# Fitting a helical minibinder to a PD(D/E)XK endonuclease domain

A lone phenylalanine, set in a loop among many arginines, distinguished the target surface considered here. It belonged to a PD(D/E)XK endonuclease domain-containing protein from Gammaproteobacteria, and its prospective partner was a minibinder of 66 residues.

Target sequence: MTKAKSQFVGAAGQYYVCYELARRGIHASLTVGNAPAVDIVAAKADGSRSLSIQVKTSRGAYRRQRYGREGCEWDVGAGAIGKHSPTLWYALVDLQKRSGQPPRVFIVPSFWVSEFVLPSFSRKVFFLPATAWELTEARWDRLVACLDGEPESDDFATHWPADRLVRWGVSNA

Starting binder: QEELREKLRDLQRALAFVKEALAALEKDEDDKNSEDNKEQRAELREEIKYLQKKIKKLKAKLRAAQ

The predicted pose of the binder on its target:
């Protein structure tokens, strides 16, 4: 990916997420500055609750087969490792540039990203298997529920393939 | 030294995993000539080189720490 196009890819993802939040009545502010912690701060219209969204965007995240299964993959960076919060979410954007189809967005809690990225690799990537797409794709409702104070469901853990943890030598302890 | 041995084990597991993933892409007769498959294989080969270099350096550190 060329350097100039990488700047536009990131911006496209951020603007698309802001568009989807706005059409759902959620205030969204893009963070600016020398060292922003997250890309978007989202809040209810009355300002009573807020959450943070980290946006990761790929021109083409889809993998027909990776690690023996269908899924999508993003470079999330080393800053994701070991850092999570109930109010920190990832919006993983696949622009689908080659096909020209509308973007796909997957709403993923930071716990999944922080715990399932392998630190040993040179590129810090997060792989989302297709078995988890129904729980994550276009699930803007999970962000709304978080802003409304509803407890986070444990459903994500039941859809993550346990063999990834064993195969990669990652411990829960 | 326990930290270094644990890191070495993690790197060795990662290397084995990347090699297995590369082999799976090479065995996919229907897709091996696609641009996506070619790009993925190139990425995995670079990751293998990276991991091999890190393993070599870490083994040298372990020998020096005895």
């Amino acid at each position: 990916m060329t350097k100039a196009k990488s700047q536009f890819v990131g911006a496209a993802g951020q603007y698309y997420v802001c568009y989807e939040l706005a059409r759902r009545g959620i205030h969204a502010s893009l963070t600016v500055g020398n060292a922003p912690a997250v890309d978007i701060v989202a809040a209810k219209a009355d300002g009573s609750r807020s959450l943070s969204i980290q946006v990761k965007t790929s021109r083409g995240a889809y993998r027909r087969q990776r690690y023996g299964r269908e899924g999508c993959e993003w470079d999330v960076g080393a800053g994701a490792i070991g850092k999570h919060s109930p109010t920190l979410w990832y919006a993983l954007v696949d622009l689908q540039k080659r096909s020209g189809q509308p973007p796909r967005v997957f709403i993923v809690p930071s716990f999944w990203v922080s715990e399932f990225v392998l630190p040993s690799f040179s590129r810090k990537v997060f792989f989302l298997p297709a078995t988890a797409w129904e729980l994550t794709e276009a699930r803007w409702d999970r962000l709304v529920a978080c802003l409304d104070g509803e407890p986070e469901s444990d459903d994500f853990a039941t859809h993550w393939p346990a063999d990834r943890l064993v195969r990669w030598g990652v411990s829960n302890a | 030294q326990e930290e270094l041995r644990e890191k070495l084990r993690d790197l060795q597991r990662a290397l084995a995993f990347v090699k297995e993933a590369l082999a799976a892409l090479e065995k996919d007769e229907d897709d091996k000539n696609s641009e996506d498959n070619k790009e993925q294989r190139a990425e995995l080969r670079e990751e293998i080189k990276y991991l091999q270099k890190k393993i070599k350096k870490l083994k040298a550190k372990l020998r020096a720490a005895q």

All structures and outcomes below were model predictions, untested by experiment. Each variant was compared with the parent sequence, meaning the best design up to that point. Target residues are labelled as such, and all others belong to the binder. At the outset, the binder could not be placed reliably on the target.

## 1. L11E/E47N

With L11E/E47N, predicted affinity went down. Helix 1 traded a leucine for an acid, and helix 2 lost a negative charge. Neither parent nor variant docked convincingly, so no contact could explain the decline. Both substitutions were dropped.

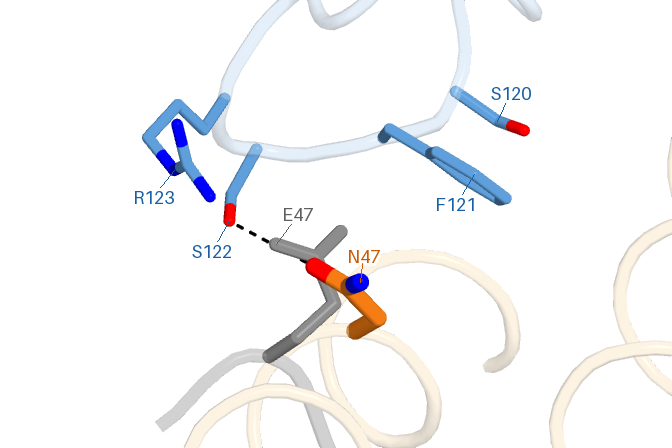
E47N near target S120, F121, S122 and R123, with the old side chain gray, the new one orange and target residues blue. The close-ups each come from a single predicted structure, whose polar contacts are dashed; the text follows the consensus of the predictions, so the two can differ.

## 2. R13A/E20K

Incorporating R13A/E20K was predicted to leave affinity about the same. Helix 1 lost a positive charge at one position and gained one in place of an acid at another. Its placement remained uncertain, and the starting sequence stayed the parent.

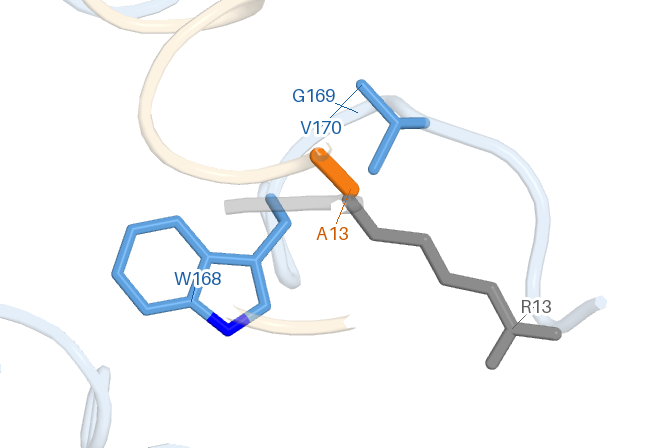
R13A near target W168, G169 and V170.

## 3. L11H/A21D

Modelled binding after L11H/A21D was stronger, and the binder now took up a defined position. On helix 1, H11 rested against target S120. D21 lay along target R66, formed a salt bridge with it and hydrogen-bonded to the backbone of target Y67.

A carboxylate can pair with arginine while accepting a backbone hydrogen bond, which alanine's methyl group cannot do. That plausibly helped anchor the helix, although the two substitutions could not be credited separately. Both were carried forward.

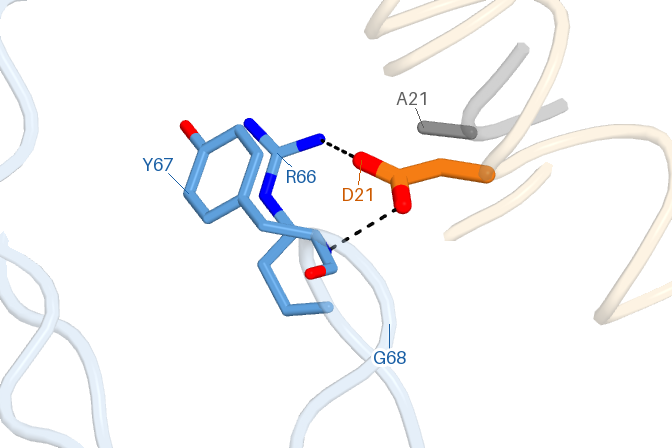
A21D with target R66, Y67 and G68.

## 4. E20T

Under E20T, the computed interaction was essentially unaffected. The glutamate on helix 1 had formed a salt bridge with target R167, whereas threonine made no lasting contact. Exposed ion pairs often gain little over contact with water, which may explain why this one was dispensable. The parent sequence kept E20.

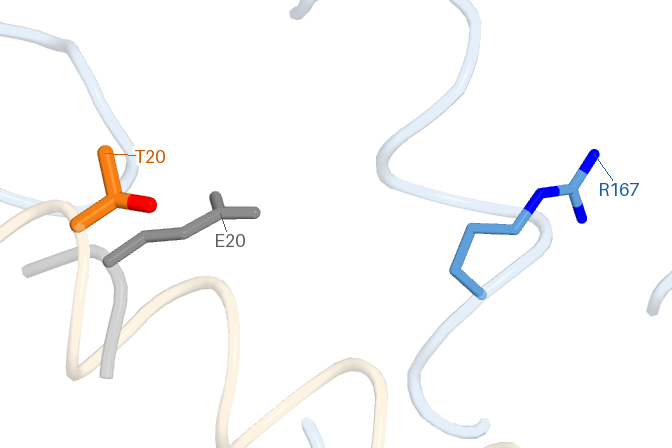
E20T with target R167.

## 5. Q40E

The Q40E variant was predicted to associate less readily than the parent sequence. On helix 2, glutamine had only grazed target R63, Q65 and R66. Glutamate formed salt bridges with both arginines, and binder L44 also reached target R66. These added contacts did not explain the decline, though stripping water from a charged group may have cost more than it returned. Q40 stayed.

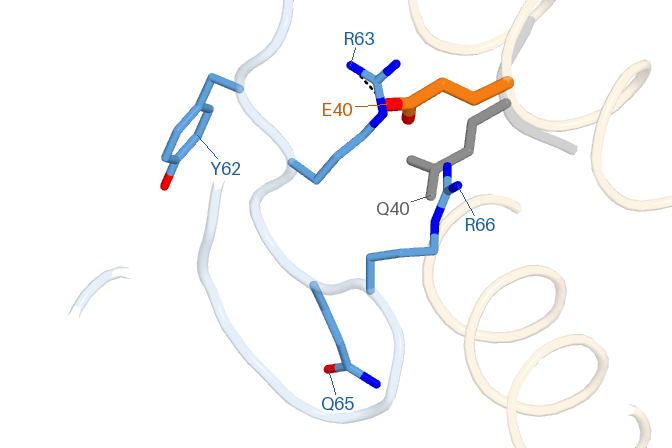
Q40E among target Y62, R63, Q65 and R66.

## 6. Q1N/E6K/R13I/D31F

Q1N/E6K/R13I/D31F was a stronger predicted binder than its parent. Positions 1 and 6 had no persistent contact before or after, and I13 gave up the arginine's glancing touch on target R167. In the binder's loop, F31 still lay against target R64, without the aspartate's salt bridge. Nearby, L25 gained contact with target R64, and D21 with target Q65, including a hydrogen bond.

An aromatic ring can sit well against arginine's flat guanidinium group, which offered one possible reason for the gain. No substitution was isolated here, and all four entered the parent sequence.

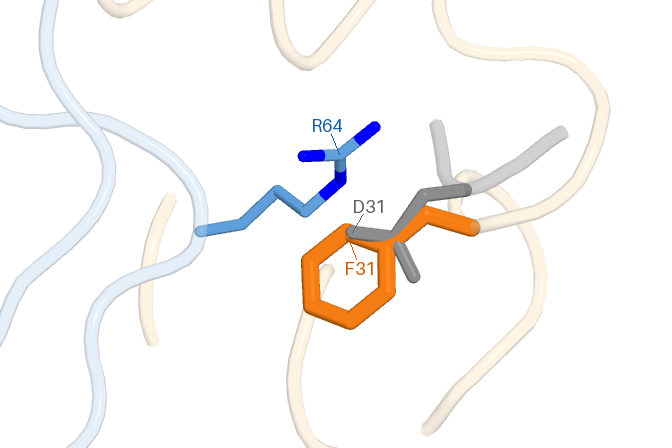
D31F with target R64.

## 7. D10I

With D10I, predicted affinity went up. The aspartate on helix 1 had merely brushed target S120 and S171, but isoleucine nestled against target L118, S120 and F121. A branched hydrocarbon probably suited this largely nonpolar patch better than a charge did.

Further along, E20 formed a salt bridge with target R167, and A24 met target Q65. D21 lost its hydrogen bond to target Q65, while E35 and L44 parted from target R98 and R66, respectively. I10 was carried forward.

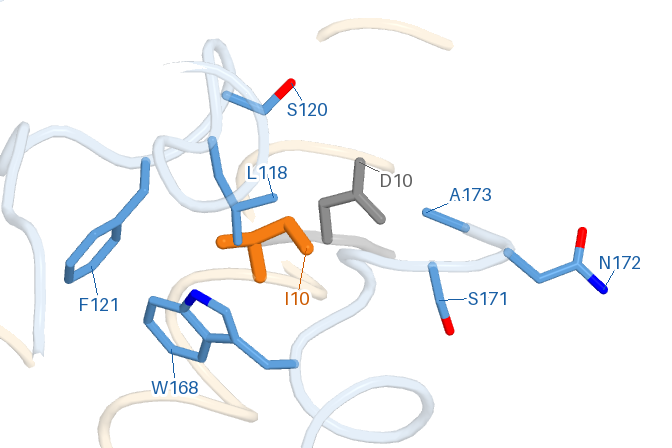
D10I near target L118, S120, F121, W168 and S171.

## 8. H11L/F17M

Incorporating H11L/F17M reduced the computed affinity. H11 had contacted target F121 and hydrogen-bonded to the side chain and backbone of target S122. Leucine, unable to make those bonds, only skimmed target S120. F17 had fitted among target Y67, R164, R167 and W168, but methionine retained just the tyrosine. Binder K6, K7 and I10 also lost contacts. Either substitution could have loosened helix 1, and neither was kept.

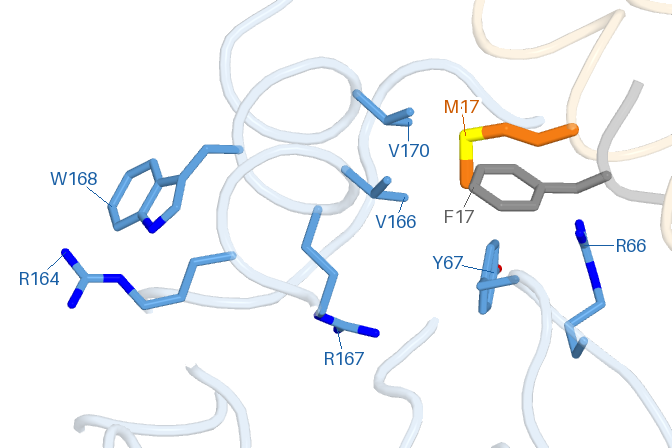
F17M among target Y67, R164, R167 and W168.

## 9. E3K/D21K/L25T/E39D

Predicted binding after E3K/D21K/L25T/E39D was far weaker, with no reliable docking. In the parent, E3 had been peripheral, L25 had rested on target R64 and Q65, and E39 had paired with target R98. D21 had engaged target R66 and the backbone of target Y67 and G68. A lysine there would face a like charge and could not accept those hydrogen bonds, making it a likely but unproven culprit. The set was discarded.

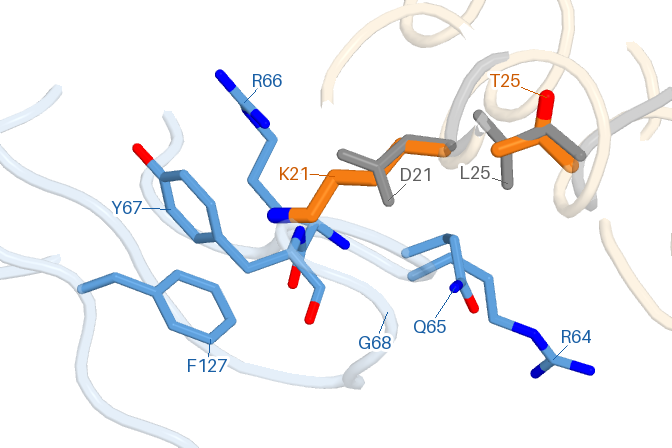
D21K and L25T laid onto the parent's pose, near target R64, Q65, R66, Y67 and G68.

## 10. A14M/E47Y

Under A14M/E47Y, the modelled interaction was strongly disfavoured, and the binder's position became uncertain. A14 on helix 1 had sat against target F121 and W168, where methionine may have been too large. Tyrosine at 47 removed the charge that had paired with target R123. Crowding and charge loss could not be told apart, and the parent was retained.

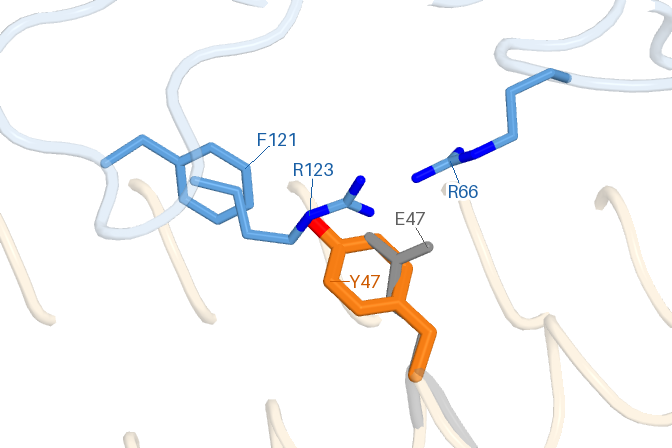
E47Y laid onto the parent's pose, near target R66, F121 and R123.

## 11. F31L/E39L/E43D/E47P

The F31L/E39L/E43D/E47P variant was expected to associate far less readily, and no dependable complex emerged. It removed the ring beside target R64 and altered the helix 2 glutamates that had paired with target R98, R63 and R123. Proline also lacks the backbone amide hydrogen that a helix uses, so P47 may have distorted the binder itself. None of these was kept.

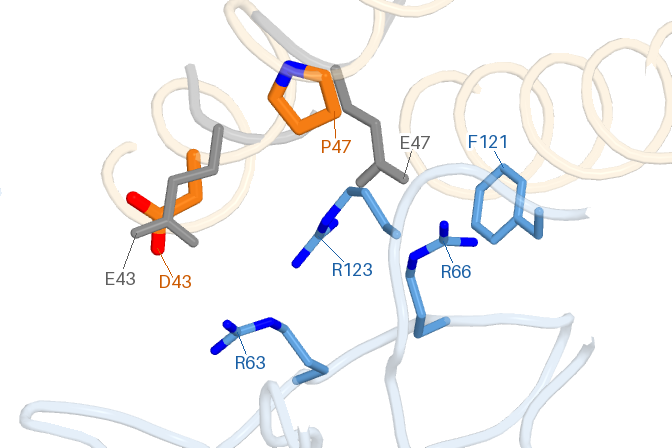
E47P and E43D laid onto the parent's pose, near target R63, R66, F121 and R123.

## 12. F31E

F31E made a far weaker predicted binder. Phenylalanine had leaned on target R64, but glutamate found no stable partner, and the binder shifted. E39 and E43 now paired with target R59 and R123, while K6 and K7 left target S120 and I10 left target L118.

This single substitution supported a role for the ring, and F31 stayed. Since aspartate had paired with target R64 in an earlier parent, negative charge alone seemed an insufficient explanation.

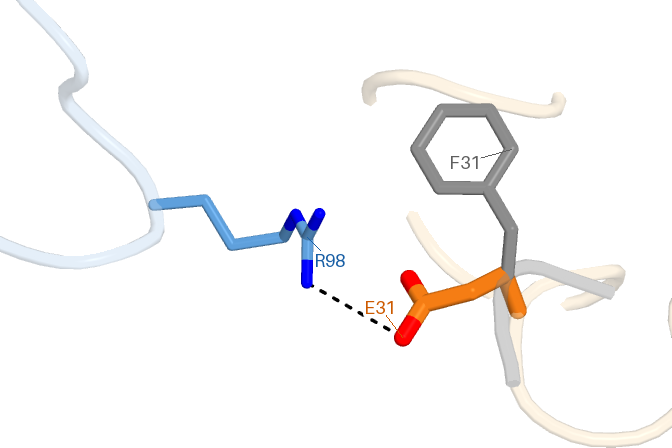
F31E with target R98, the old binder laid onto the new pose.

## 13. F17W/D28Q

With F17W/D28Q, predicted affinity fell. Tryptophan kept contact with target Y67 and R167 but lost target R164 and W168. In the loop, Q28 replaced a salt bridge to target R64 with a hydrogen bond and packing. Binder K6, K7 and I10 again lost contacts, despite gains elsewhere. A poorer fit of the larger ring, the missing charge, or both may have been responsible. The parent was unchanged.

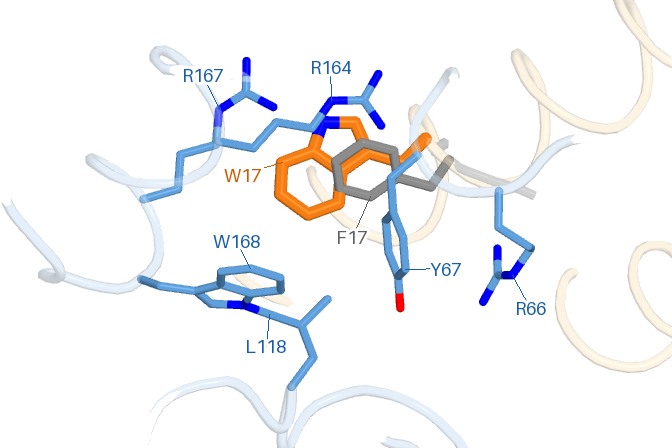
F17W among target Y67, R164, R167 and W168.

## 14. E20R/D21G/L25S/F31K

Incorporating E20R/D21G/L25S/F31K sharply reduced modelled affinity and left no trustworthy placement. Positive charges replaced E20, which had paired with target R164 and R167, and F31, which had adjoined target R64. Glycine removed D21's polar network, and serine removed L25's nonpolar bulk. Repulsion and lost packing probably acted together, and the variant was set aside.

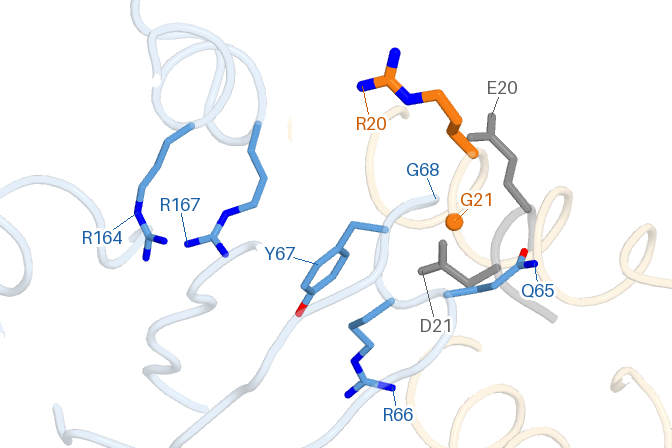
D21G and E20R near target Q65, R66, Y67, G68, R164 and R167.

## 15. E39R

Computed binding after E39R was about the same. Arginine lay against target R98 despite their like charges, replacing the glutamate's salt bridge. The bridges from D36 to target R98 and from E43 to target R63 also disappeared. This suggested that these helix 2 ion pairs were not essential, or that the new packing compensated. The parent kept E39.

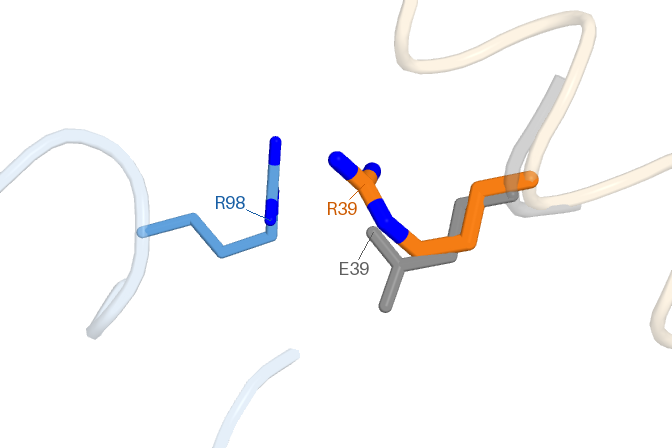
E39R with target R98.

## 16. D21E/A24V/D28N/L51N

Under D21E/A24V/D28N/L51N, the predicted interaction was heavily disfavoured, and docking became unreliable. Glutamate preserved the charge at 21, but its extra length may have spoiled the hydrogen bonds to the target backbone. Valine added bulk beside target Q65, N28 removed the charge facing target R64, and N51 replaced a nonpolar partner of target F121. Any of these could have contributed, and all were dropped.

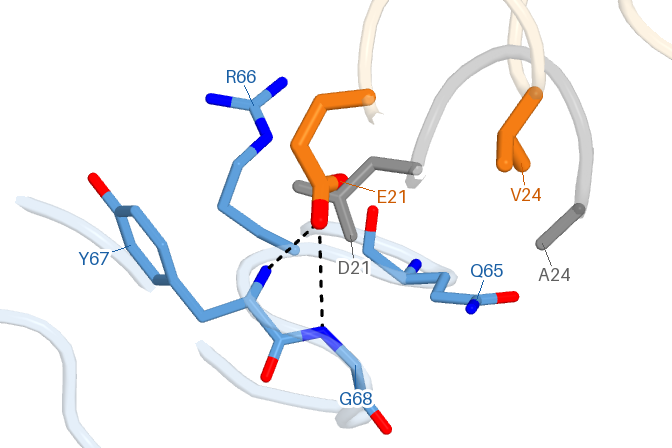
D21E and A24V near target Q65, R66, Y67 and G68.

## 17. D36N/E39N

The D36N/E39N variant was modelled as associating far less readily. Both helix 2 acids had formed salt bridges with target R98. Afterwards, N36 only grazed target Y62, N39 scarcely reached target R98, and Y50 lost contact with target R123.

Lost salt bridges alone could not explain this, because E39R had broken the same ones with little effect. Perhaps target R98 needed a substantial partner, whether through charge or packing. Both acids stayed.

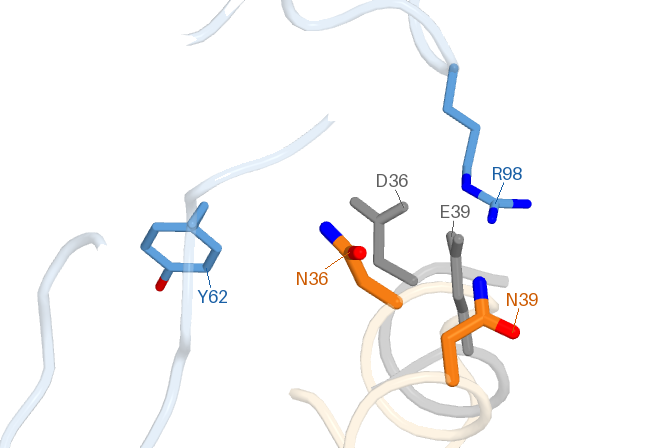
D36N and E39N with target Y62 and R98.

## 18. V18L/E20L/D21Y/E43D

V18L/E20L/D21Y/E43D was a much weaker predicted binder, without a credible placement. V18 had only brushed target R66, while E20 and E43 had made salt bridges that other variants lost at little cost. Suspicion therefore fell on the bulky, uncharged tyrosine replacing D21, although its effect was not isolated. The parent was retained.

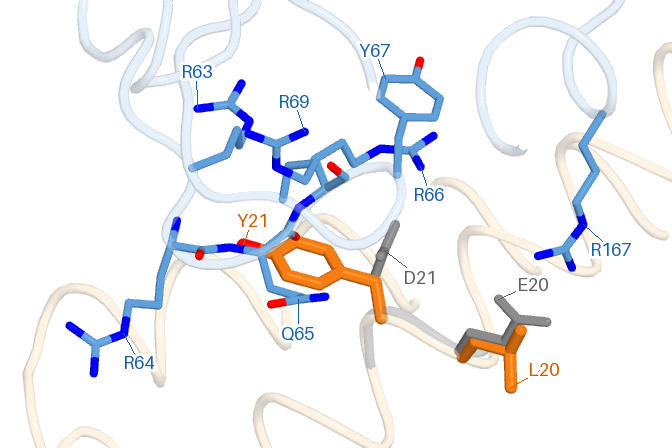
D21Y and E20L laid onto the parent's pose, near target Q65, R66, Y67 and R167.

## 19. F17P

With F17P, predicted affinity dropped steeply. Proline touched target W168 but lost target Y67, R164 and R167, and binder K6, K7 and I10 lost contacts too. Removing the aromatic ring and placing proline within helix 1 probably harmed both packing and helical shape. F17 stayed.

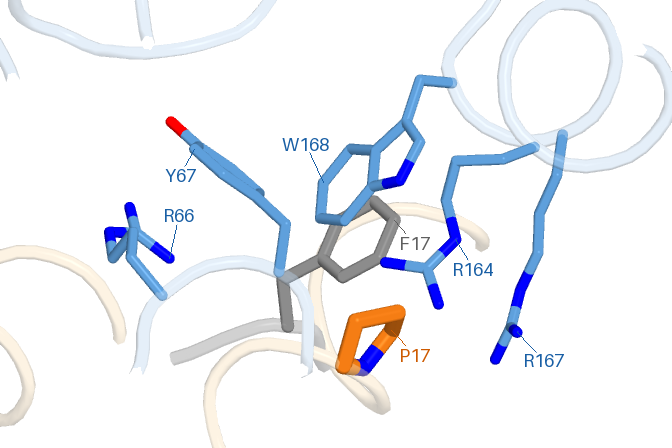
F17P among target R66, Y67, R164, R167 and W168.

## The resulting design

The best design was variant 7, which carried Q1N/E6K/D10I/L11H/R13I/A21D/D31F relative to the start. It was predicted to bind far better than the starting sequence, with a confidently modelled interface.

Final binder: NEELRKKLRIHQIALAFVKEDLAALEKDEDFKNSEDNKEQRAELREEIKYLQKKIKKLKAKLRAAQ

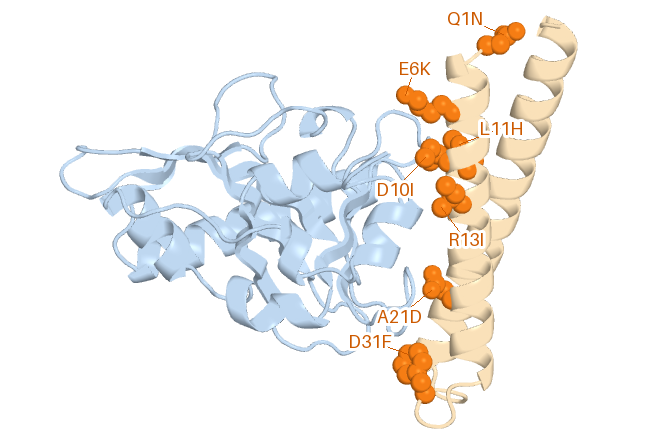
The final complex, with the target pale blue, the binder pale orange and side chains that differ from the start as orange spheres.

## What the predictions favoured

The predictions favoured a helix 1 that combined nonpolar packing with precisely placed polar groups. Isoleucine at 10, against target L118 and F121, had the clearest support from a single substitution. Phenylalanine at 17 spanned target Y67, R164, R167 and W168 more fully than any replacement tried. Combined substitutions pointed to a hydrogen-bonding histidine at 11 for target S122, a small residue at 14, and aspartate at 21 for target R66 and the neighbouring backbone.

Around that core, the favoured design met target R64 with leucine at 25, an acid at 28 and an aromatic ring at 31. Helix 2 offered acids at 36, 39, 43 and 47 to target R98, R63 and R123, with neutral glutamine at 40. Threonine at 20 and arginine at 39 were each tolerated.

The predictions argued against proline in the helices, replacing D21, enlarging A14, and changing both 36 and 39 to asparagine, though several of these warnings rested on combined substitutions. They also discouraged adding acids simply because the target was rich in arginine: glutamate at either 31 or 40 weakened predicted binding.